Target: 5-oxoprolinase subunit PxpA, from Actinomycetota.

Target sequence: MVLAAIDLNADLAEEAGDDEALYPFLSSANVCCGRHAGGPEAMTKAVQAAIKHDVVIGAHVGYEDRENFGRFDVEMDYDSLRKLTFDQIHDLLDIVGTQSATMKYVKPHGALYHRIGNDPEQAAAVIDAIAEINPELHVLVPDTEIIKSTAANAGLTVIHEFFADRAYLPEGTLVPRSIPNSVLHDADQISERVLSWLEHGNIAASDGSQVSVDAKSICLHGDTPGAVASAASIYQRCKSAGYEIKSWMDN

Starting minibinder: EEYYLYFTNDEYFIIDEDGEVYFRDEDTGEEFPTTDDRLTPRQRRFLERFLRYYEEHGRYFDYV

Predicted starting complex, target first:
């Protein structure tokens, strides 16, 4: 019997929440690579926890702006951003290798995630760094033509995400964080949205219309006290509805 | 119209219609003006950099 499955990803090793409490509910761990937050000790603990809980490991790469958690947009040329991206992935790869595990994907963080969706030069820098390391790595990136075509031209597999804790515009993009009610906080509301999305492929947009979201992973931001409750609710309700929380790599 | 600036998903600044700025913690229910000494130096610098960005560029930025 084949069970329906969906991935649940969250950011770890950012020293911003209760990482240990999240792992039982996750199938993918976006491990911070030490530049926007955390560092080698946090990375090591996150890799150890991911192995213990059979969670797939990915590199969570960001701008080198620890003061602001990688949440401010940064002007960078191609060569600088390519090197910054490469070094972060390589640092995590070294740690993963010493523990006889594997790293399967890269997901950019914060402002970098947003910027590469709309900036061809920064998109190319990030994608080229990933492809140079290992073209079999998957990439979790925005659903935009710029980053999709950039990744495809480099031979990388693209994964799009459903952001369980964010409101959506009718055109399928996220409501900007500057807009009131763009971030959802209630665990029951969040898990209800996830179930609706799993069953129908769509959700209610901010204007009440239905918007389709094509994604293979659910993202939940893990930097808040409420994230564990939301993760637990998603996990339990998906299981009750006949879904397995499992990486897209294992489908 | 109000504008939000998220420090974390549960900790954010509200810039109200009159340009007054408040801090809110959704988890604890706390809300206070940015002059309150409970605001950490890091949170204050985050807000100040954002406001400078807006003053310099005439627009807000976003992140995922």
């Amino acid at each position: 019997m084949v069970l329906a499955a969906i991935d649940l990803n969250a950011d770890l090793a950012e020293e911003a929440g209760d990482d240990e409490a999240l792992y039982p509910f996750l199938s993918s761990a976006n491990v911070c690579c030490g530049r926007h937050a955390g560092g080698p000790e946090a990375m090591t603990k996150a890799v150890q926890a991911a192995i213990k809980h059979d969670v797939v490991i990915g590199a969570h790469v960001g701008y080198e702006d620890r003061e602001n958690f990688g949440r401010f947009d940064v002007e960078m040329d191609y060569d600088s951003l390519r090197k910054l991206t490469f070094d972060q992935i390589h640092d995590l790869l070294d740690i993963v290798g010493t523990q006889s595990a594997t790293m399967k994907y890269v997901k950019p963080h914060g402002a970098l995630y947003h910027r590469i969706g709309n900036d061809p030069e920064q998109a190319a820098a990030v994608i080229d760094a990933i492809a140079e390391i290992n073209p079999e790595l998957h990439v979790l990136v925005p659903d935009t033509e710029i980053i999709k075509s950039t990744a495809a031209n480099a031979g990388l597999t693209v994964i799009h995400e459903f952001f369980a804790d964010r409101a959506y515009l009718p055109e399928g993009t996220l409501v900007p964080r500057s807009i009131p009610n763009s971030v959802l906080h209630d665990a029951d509301q969040i898990s209800e949205r996830v179930l609706s999305w799993l069953e129908h492929g769509n959700i209610a947009a901010s204007d009440g219309s239905q918007v389709s979201v094509d994604a293979k992973s659910i993202c939940l931001h893990g930097d808040t006290p409420g994230a564990v409750a939301s993760a637990a609710s998603i996990y339990q309700r998906c299981k009750s509805a006949g879904y397995e929380i499992k990486s897209w790599m294992d489908n | 119209e109000e504008y939000y600036l998220y420090f974390t998903n549960d900790e954010y600044f509200i810039i109200d219609e009159d340009g007054e700025v408040y801090f809110r913690d959704e988890d604890t229910g706390e809300e206070f003006p940015t002059t309150d000494d409970r605001l950490t130096p890091r949170q204050r610098r985050f807000l100040e950099r954002f406001l400078r960005y807006y003053e310099e560029h005439g627009r807000y930025f976003d992140y995922v």

All structures and outcomes here were predicted by computation, not measured in an assay.

## Variant 1: N9->S and R49->H

Binder loop residue N9 hydrogen-bonded to target D165 and R177, while helix residue R49 formed a salt bridge with target D65 and lay against F72. Changing them to serine and histidine had a negative predicted effect. The binder could not be placed reliably on the target. Either shorter side chain may have fallen short of its partners.

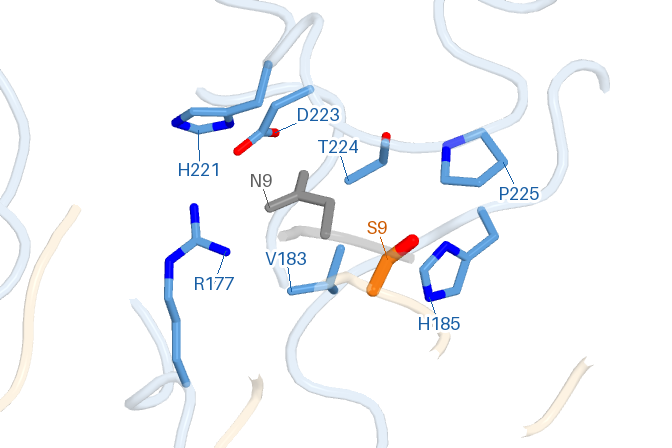
N9->S, with the old side chain in gray, the new one in orange, and target residues including R177, H221 and T224 in blue. In every panel, a dashed line is a polar contact in that particular model; the text follows the consensus of the predictions, so the two can differ.

## Variant 2: Y4->R

Y4, in the binder's first strand, paired its backbone with target S178 and rested against S178 and P180. With arginine there, the design underperformed the start in silico and had no dependable binding mode. The ring's fit against proline may have helped hold the backbone pairing in place.

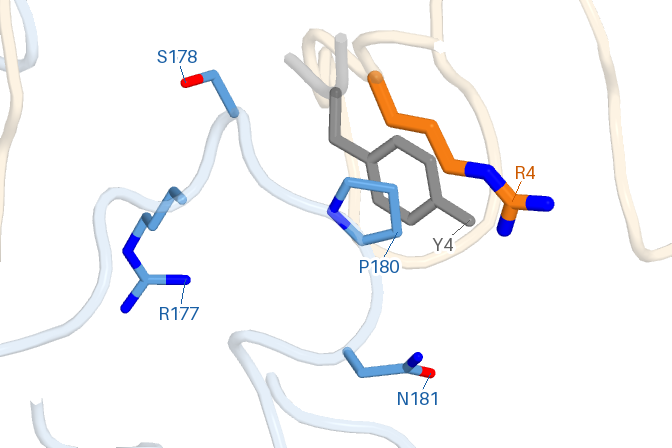
Y4->R beside target R177, S178, P180 and N181.

## Variant 3: R49->F

Phenylalanine replaced binder R49, which had touched target D65 and F72. This was predicted to be damaging, and the start remained the best design so far. The modelled complex was too uncertain to show why, though an aromatic ring apparently could not stand in for the long, charged side chain.

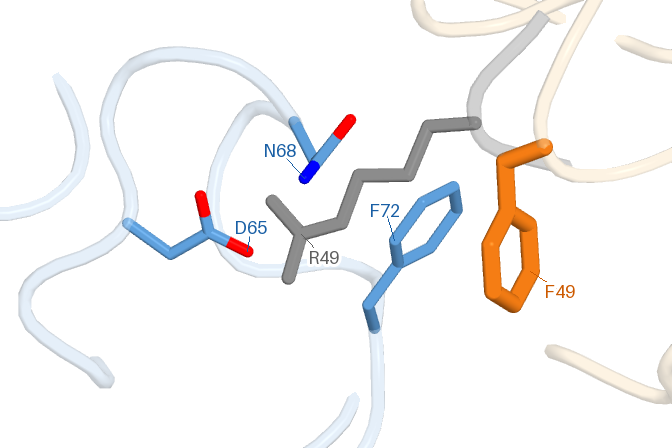
R49->F near target D65, N68 and F72.

## Variant 4: F61->M

F61, in the binder's C-terminal loop, leaned on target R71 and F72. The methionine variant outperformed the start in silico by a wide margin and became the best design so far. M61 contacted target F72 and D73, and binder V64 gained a backbone hydrogen bond to target R177. A flexible hydrophobic chain probably let the tail settle more closely than the rigid ring had.

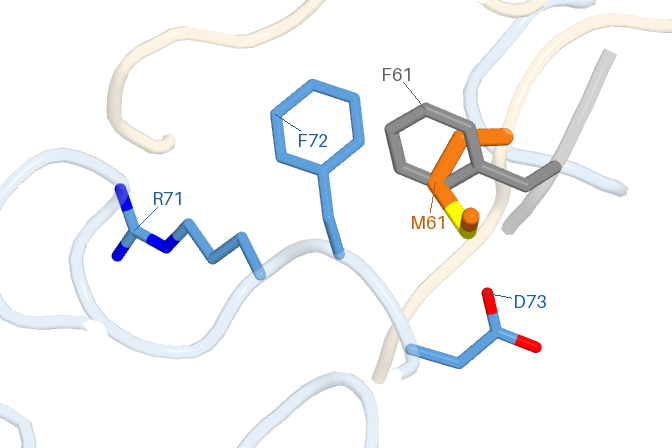
F61->M with target R71, F72 and D73.

## Variant 5: Y6->R and Y63->R

Two binder tyrosines became arginines: Y6, which lay against target R177 and V183, and Y63, which touched target R71, G110, A111 and R177. Relative to the M61 design, the predicted effect was strongly negative, and no reliable complex emerged. Trading aromatic packing for positive charge beside the target's arginines likely hurt, although the two mutations were not separated.

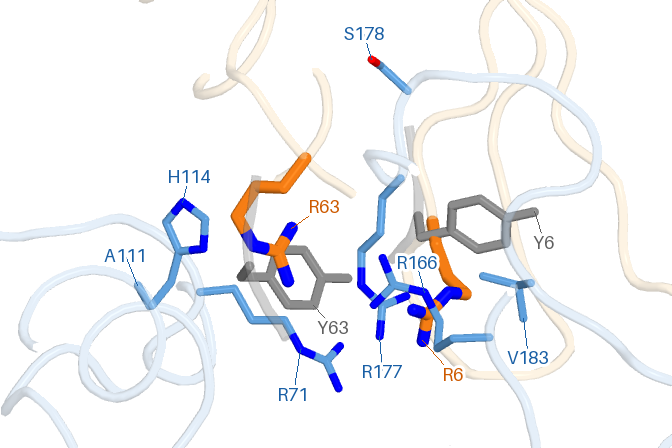
Y63->R and Y6->R laid onto the earlier design's pose, near target R71, A111, R177 and V183.

## Variant 6: E26->Y

Binder loop residue E26 touched target H185. Tyrosine was predicted to be tolerated, making essentially no difference, and was not kept. Y26 still touched that histidine, while binder D10 lost its hydrogen bond to it. This contact appeared not to require a negative charge at position 26.

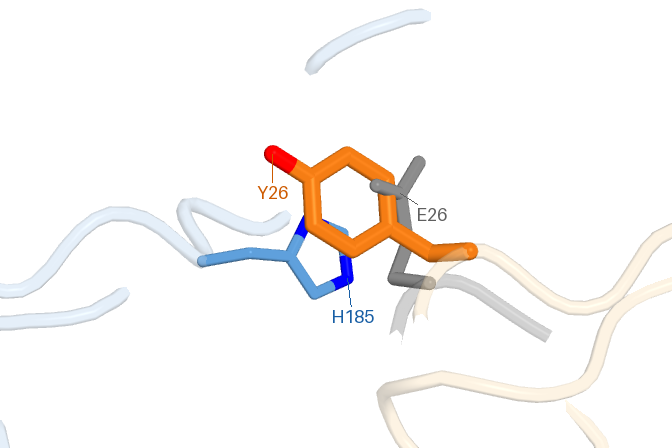
E26->Y next to target H185.

## Variant 7: E2->K and D10->A

Binder E2 only grazed target S178 and P180, whereas loop residue D10 hydrogen-bonded to target H185 and T224. Lysine and alanine together were predicted to be advantageous, and both joined M61 in the best design so far.

K2 remained peripheral, and A10 settled against target P225. Binder N9 exchanged hydrogen bonds with target D165 and H185 for bonds with D223 and T224. Removing an acid near target D223 may have eased repulsion, but the charge reversal at binder position 2 could also have contributed.

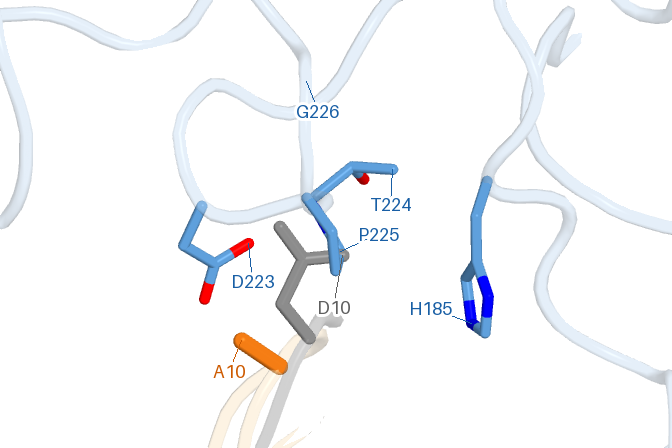
D10->A among target H185, D223, T224 and P225.

## Variant 8: R45->M

On the binder helix, R45 formed a salt bridge with target E67. The methionine variant underperformed the best design so far in silico. M45 still touched the glutamate but could not pair with its charge, suggesting that the electrostatic interaction mattered more than contact alone.

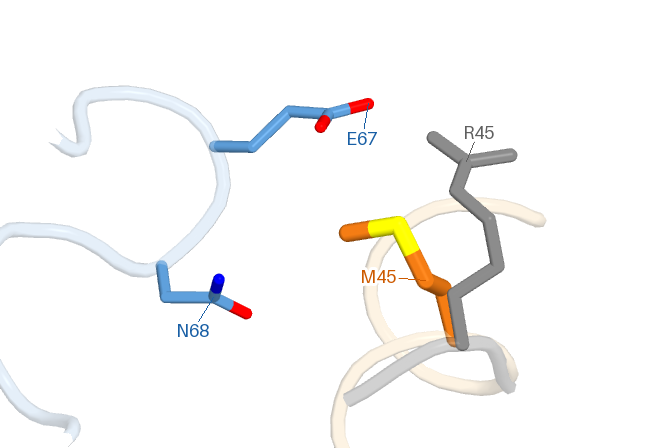
R45->M beside target E67 and N68.

## Variant 9: F7->A and R49->P

Binder strand residue F7 hydrogen-bonded through its backbone to target R71, and R49 contacted target D65, N68 and F72. Substituting alanine and proline was predicted to be highly damaging, and left the binder's placement uncertain. Proline probably disrupted the helix, and losing the phenyl ring may also have loosened the fold.

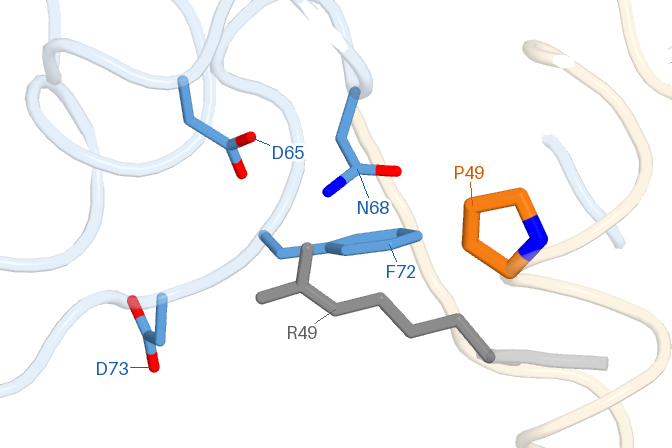
R49->P near target D65, N68, F72 and D73.

## Variant 10: R42->A and F46->P

In the binder helix, R42 hydrogen-bonded to the backbone of target R66 and E67, and F46 sat against target N68, R71 and F72. With alanine and proline in their places, the predicted effect was strongly negative. Neither new residue kept a consistent target contact. Lost hydrogen bonds, lost ring packing and helix distortion were all plausible causes.

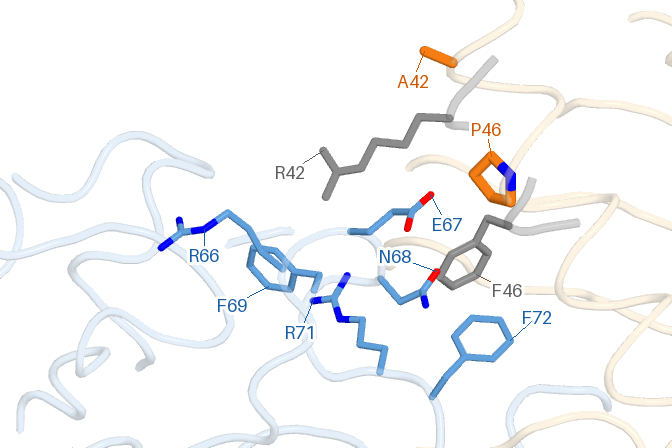
F46->P and R42->A with target R66, E67, N68, R71 and F72.

## Variant 11: N9->H and D27->S

Binder N9 now hydrogen-bonded to target R177 and T224, while loop residue D27 just brushed target P225. The histidine and serine combination underperformed in silico. H9 bonded to target D165 in place of those two partners, and S27 rested on target P225, which binder A10 and E26 no longer reached. The larger ring may have shifted the loop, though its effect was not isolated.

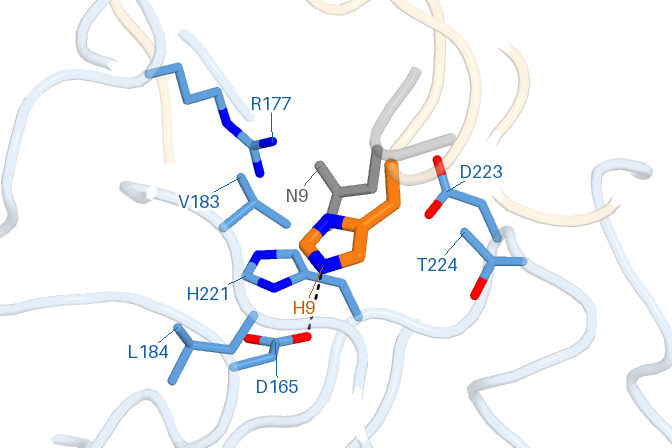
N9->H among target D165, R177, H221, D223 and T224.

## Variant 12: N9->D and R24->Y

Aspartate replaced binder N9, which touched target R177, V183, D223 and T224, and tyrosine replaced R24, a third-strand residue with no lasting target contact. The pair was predicted to be severely damaging. D9 made a salt bridge with target R177 but also sat close to the negative charge of target D223. That repulsion may have outweighed the gain. Y24 stayed off the interface, though it could have affected the fold.

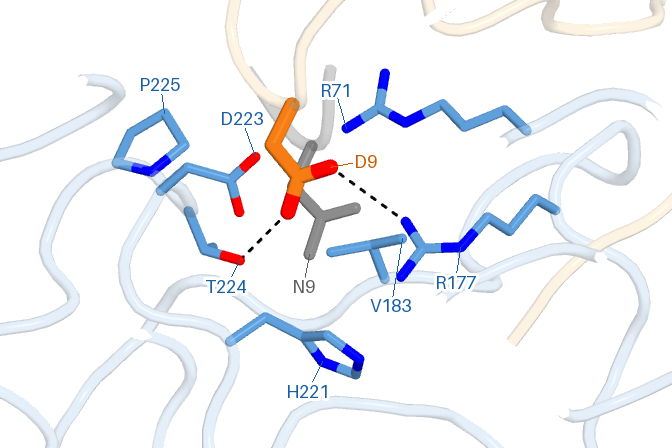
N9->D with target R177, D223 and T224.

## Variant 13: N9->Y and R49->M

Tyrosine took the place of binder N9 between target R177 and T224, and methionine replaced binder R49, the partner of target D65, N68 and F72. This variant greatly underperformed in silico and gave no trustworthy docking arrangement. Crowding at position 9, loss of charge at position 49, or both could have been responsible.

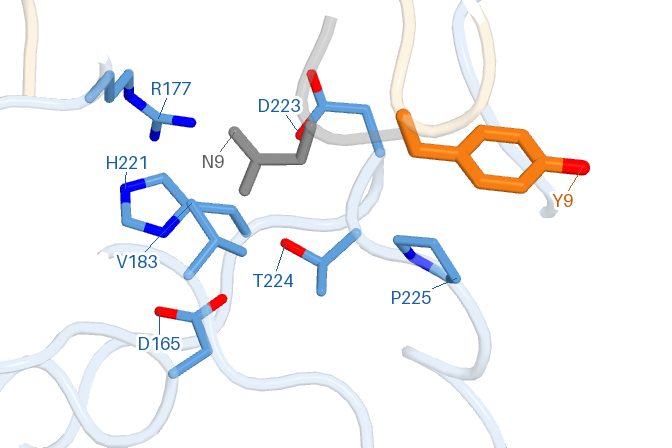
N9->Y near target D165, R177, H221 and T224.

## Variant 14: E1->M and F50->S

The binder's N-terminal E1 had no stable target contact, and helix residue F50 lay against target F72. The predicted effect of methionine and serine was positive, and both were carried forward with K2, A10 and M61.

M1 reached target I179, and S50 still touched target F72. Binder Y53 gained contact with that ring and a hydrogen bond to target D73, although binder R49 lost its salt bridge. The smaller serine may have made room for Y53, but the new hydrophobic contact at M1 could equally have helped.

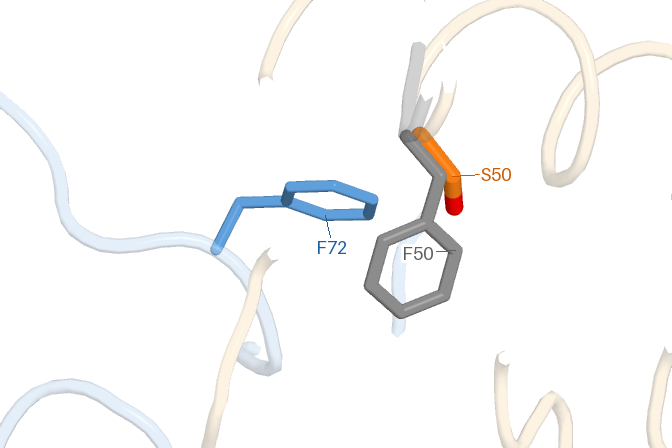
F50->S beside target F72.

## Variant 15: F46->M and D62->E

Binder F46 rested on target F72, while tail residue D62 touched target H114 and P176 and bonded to the backbone of R177. Methionine and glutamate were predicted to be damaging relative to the updated best design so far. E62 added a salt bridge with target R166, but M46 moved from target F72 to R71, and binder Y63 and V64 lost backbone hydrogen bonds to target R166 and G110, respectively. The added charge pair apparently did not offset these losses.

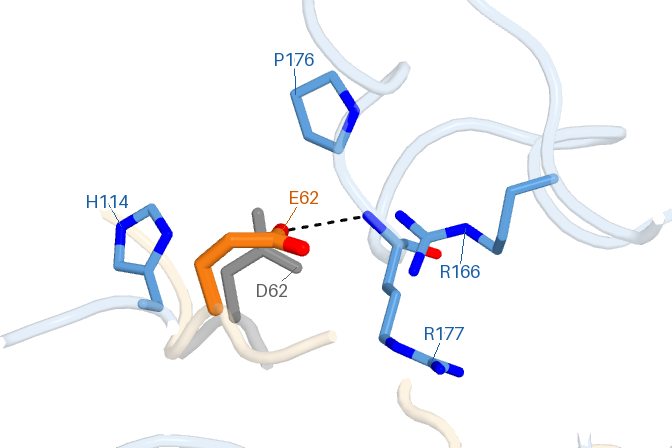
D62->E among target H114, R166, P176 and R177.

## Variant 16: Y6->V and R42->H

Binder Y6 covered target R177 and V183, and binder R42 bonded to the backbone of target R66 and E67. Valine and histidine had a large negative predicted effect. V6 lost steady contact, and H42 kept only the bond to target E67. Binder F7 and N9 also lost hydrogen bonds to target R71 and R177. Both replacements were probably too short, though their shares of the loss remained unknown.

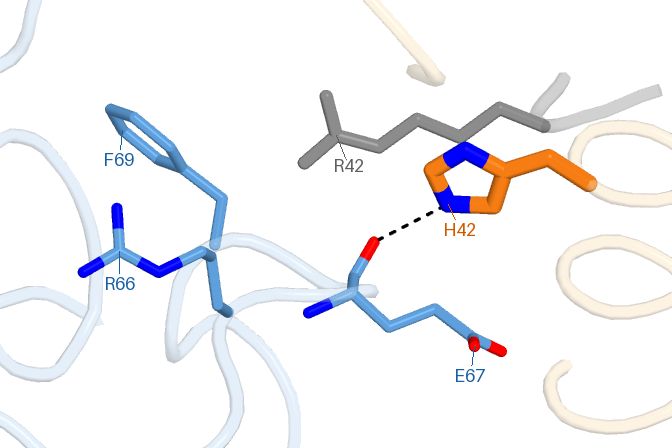
R42->H beside target R66, E67 and F69.

## The best design and what the predictions favored

Variant 14 was the best overall, far outperforming the start in silico with E1->M, E2->K, D10->A, F50->S and F61->M.

Final sequence: MKYYLYFTNAEYFIIDEDGEVYFRDEDTGEEFPTTDDRLTPRQRRFLERSLRYYEEHGRYMDYV

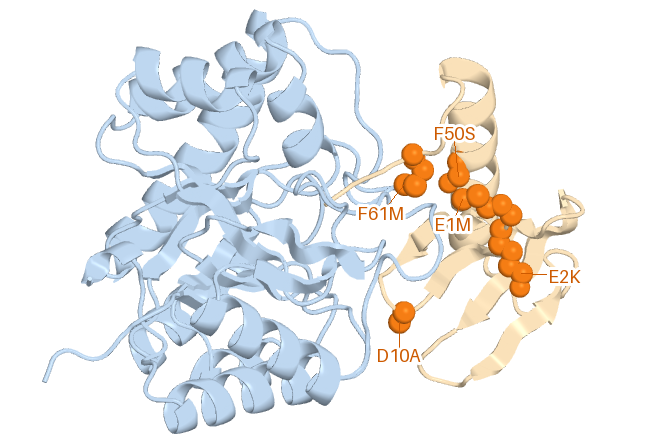
The whole final complex, with the target in pale blue, the binder in pale orange and side chains that differ from the start as orange spheres.

Along the binder's first strand, the predictions favored aromatic residues: Y4 against target S178 and P180, and Y6 against target R177 and V183. In the following loop they favored a compact, neutral hydrogen-bonder, N9, beside a small A10. Every variant that replaced N9 fared worse, although each carried a second mutation.

On the binder helix, they favored arginine at 42 for the target backbone, at 45 for target E67, and at 49, even though that salt bridge did not persist. Binder F46, S50, Y53 and the flexible M61 gathered around target F72, with F61->M the only gain traced to a single mutation. In the tail, D62, aromatic Y63 and V64 held target G110, H114, R166 and R177, largely through hydrogen bonds involving backbone atoms.

The predictions argued against arginine in place of binder Y4, Y6 or Y63, proline within the helix, and bulk or negative charge at position 9, beside target D223. Most of these cautions rested on paired mutations.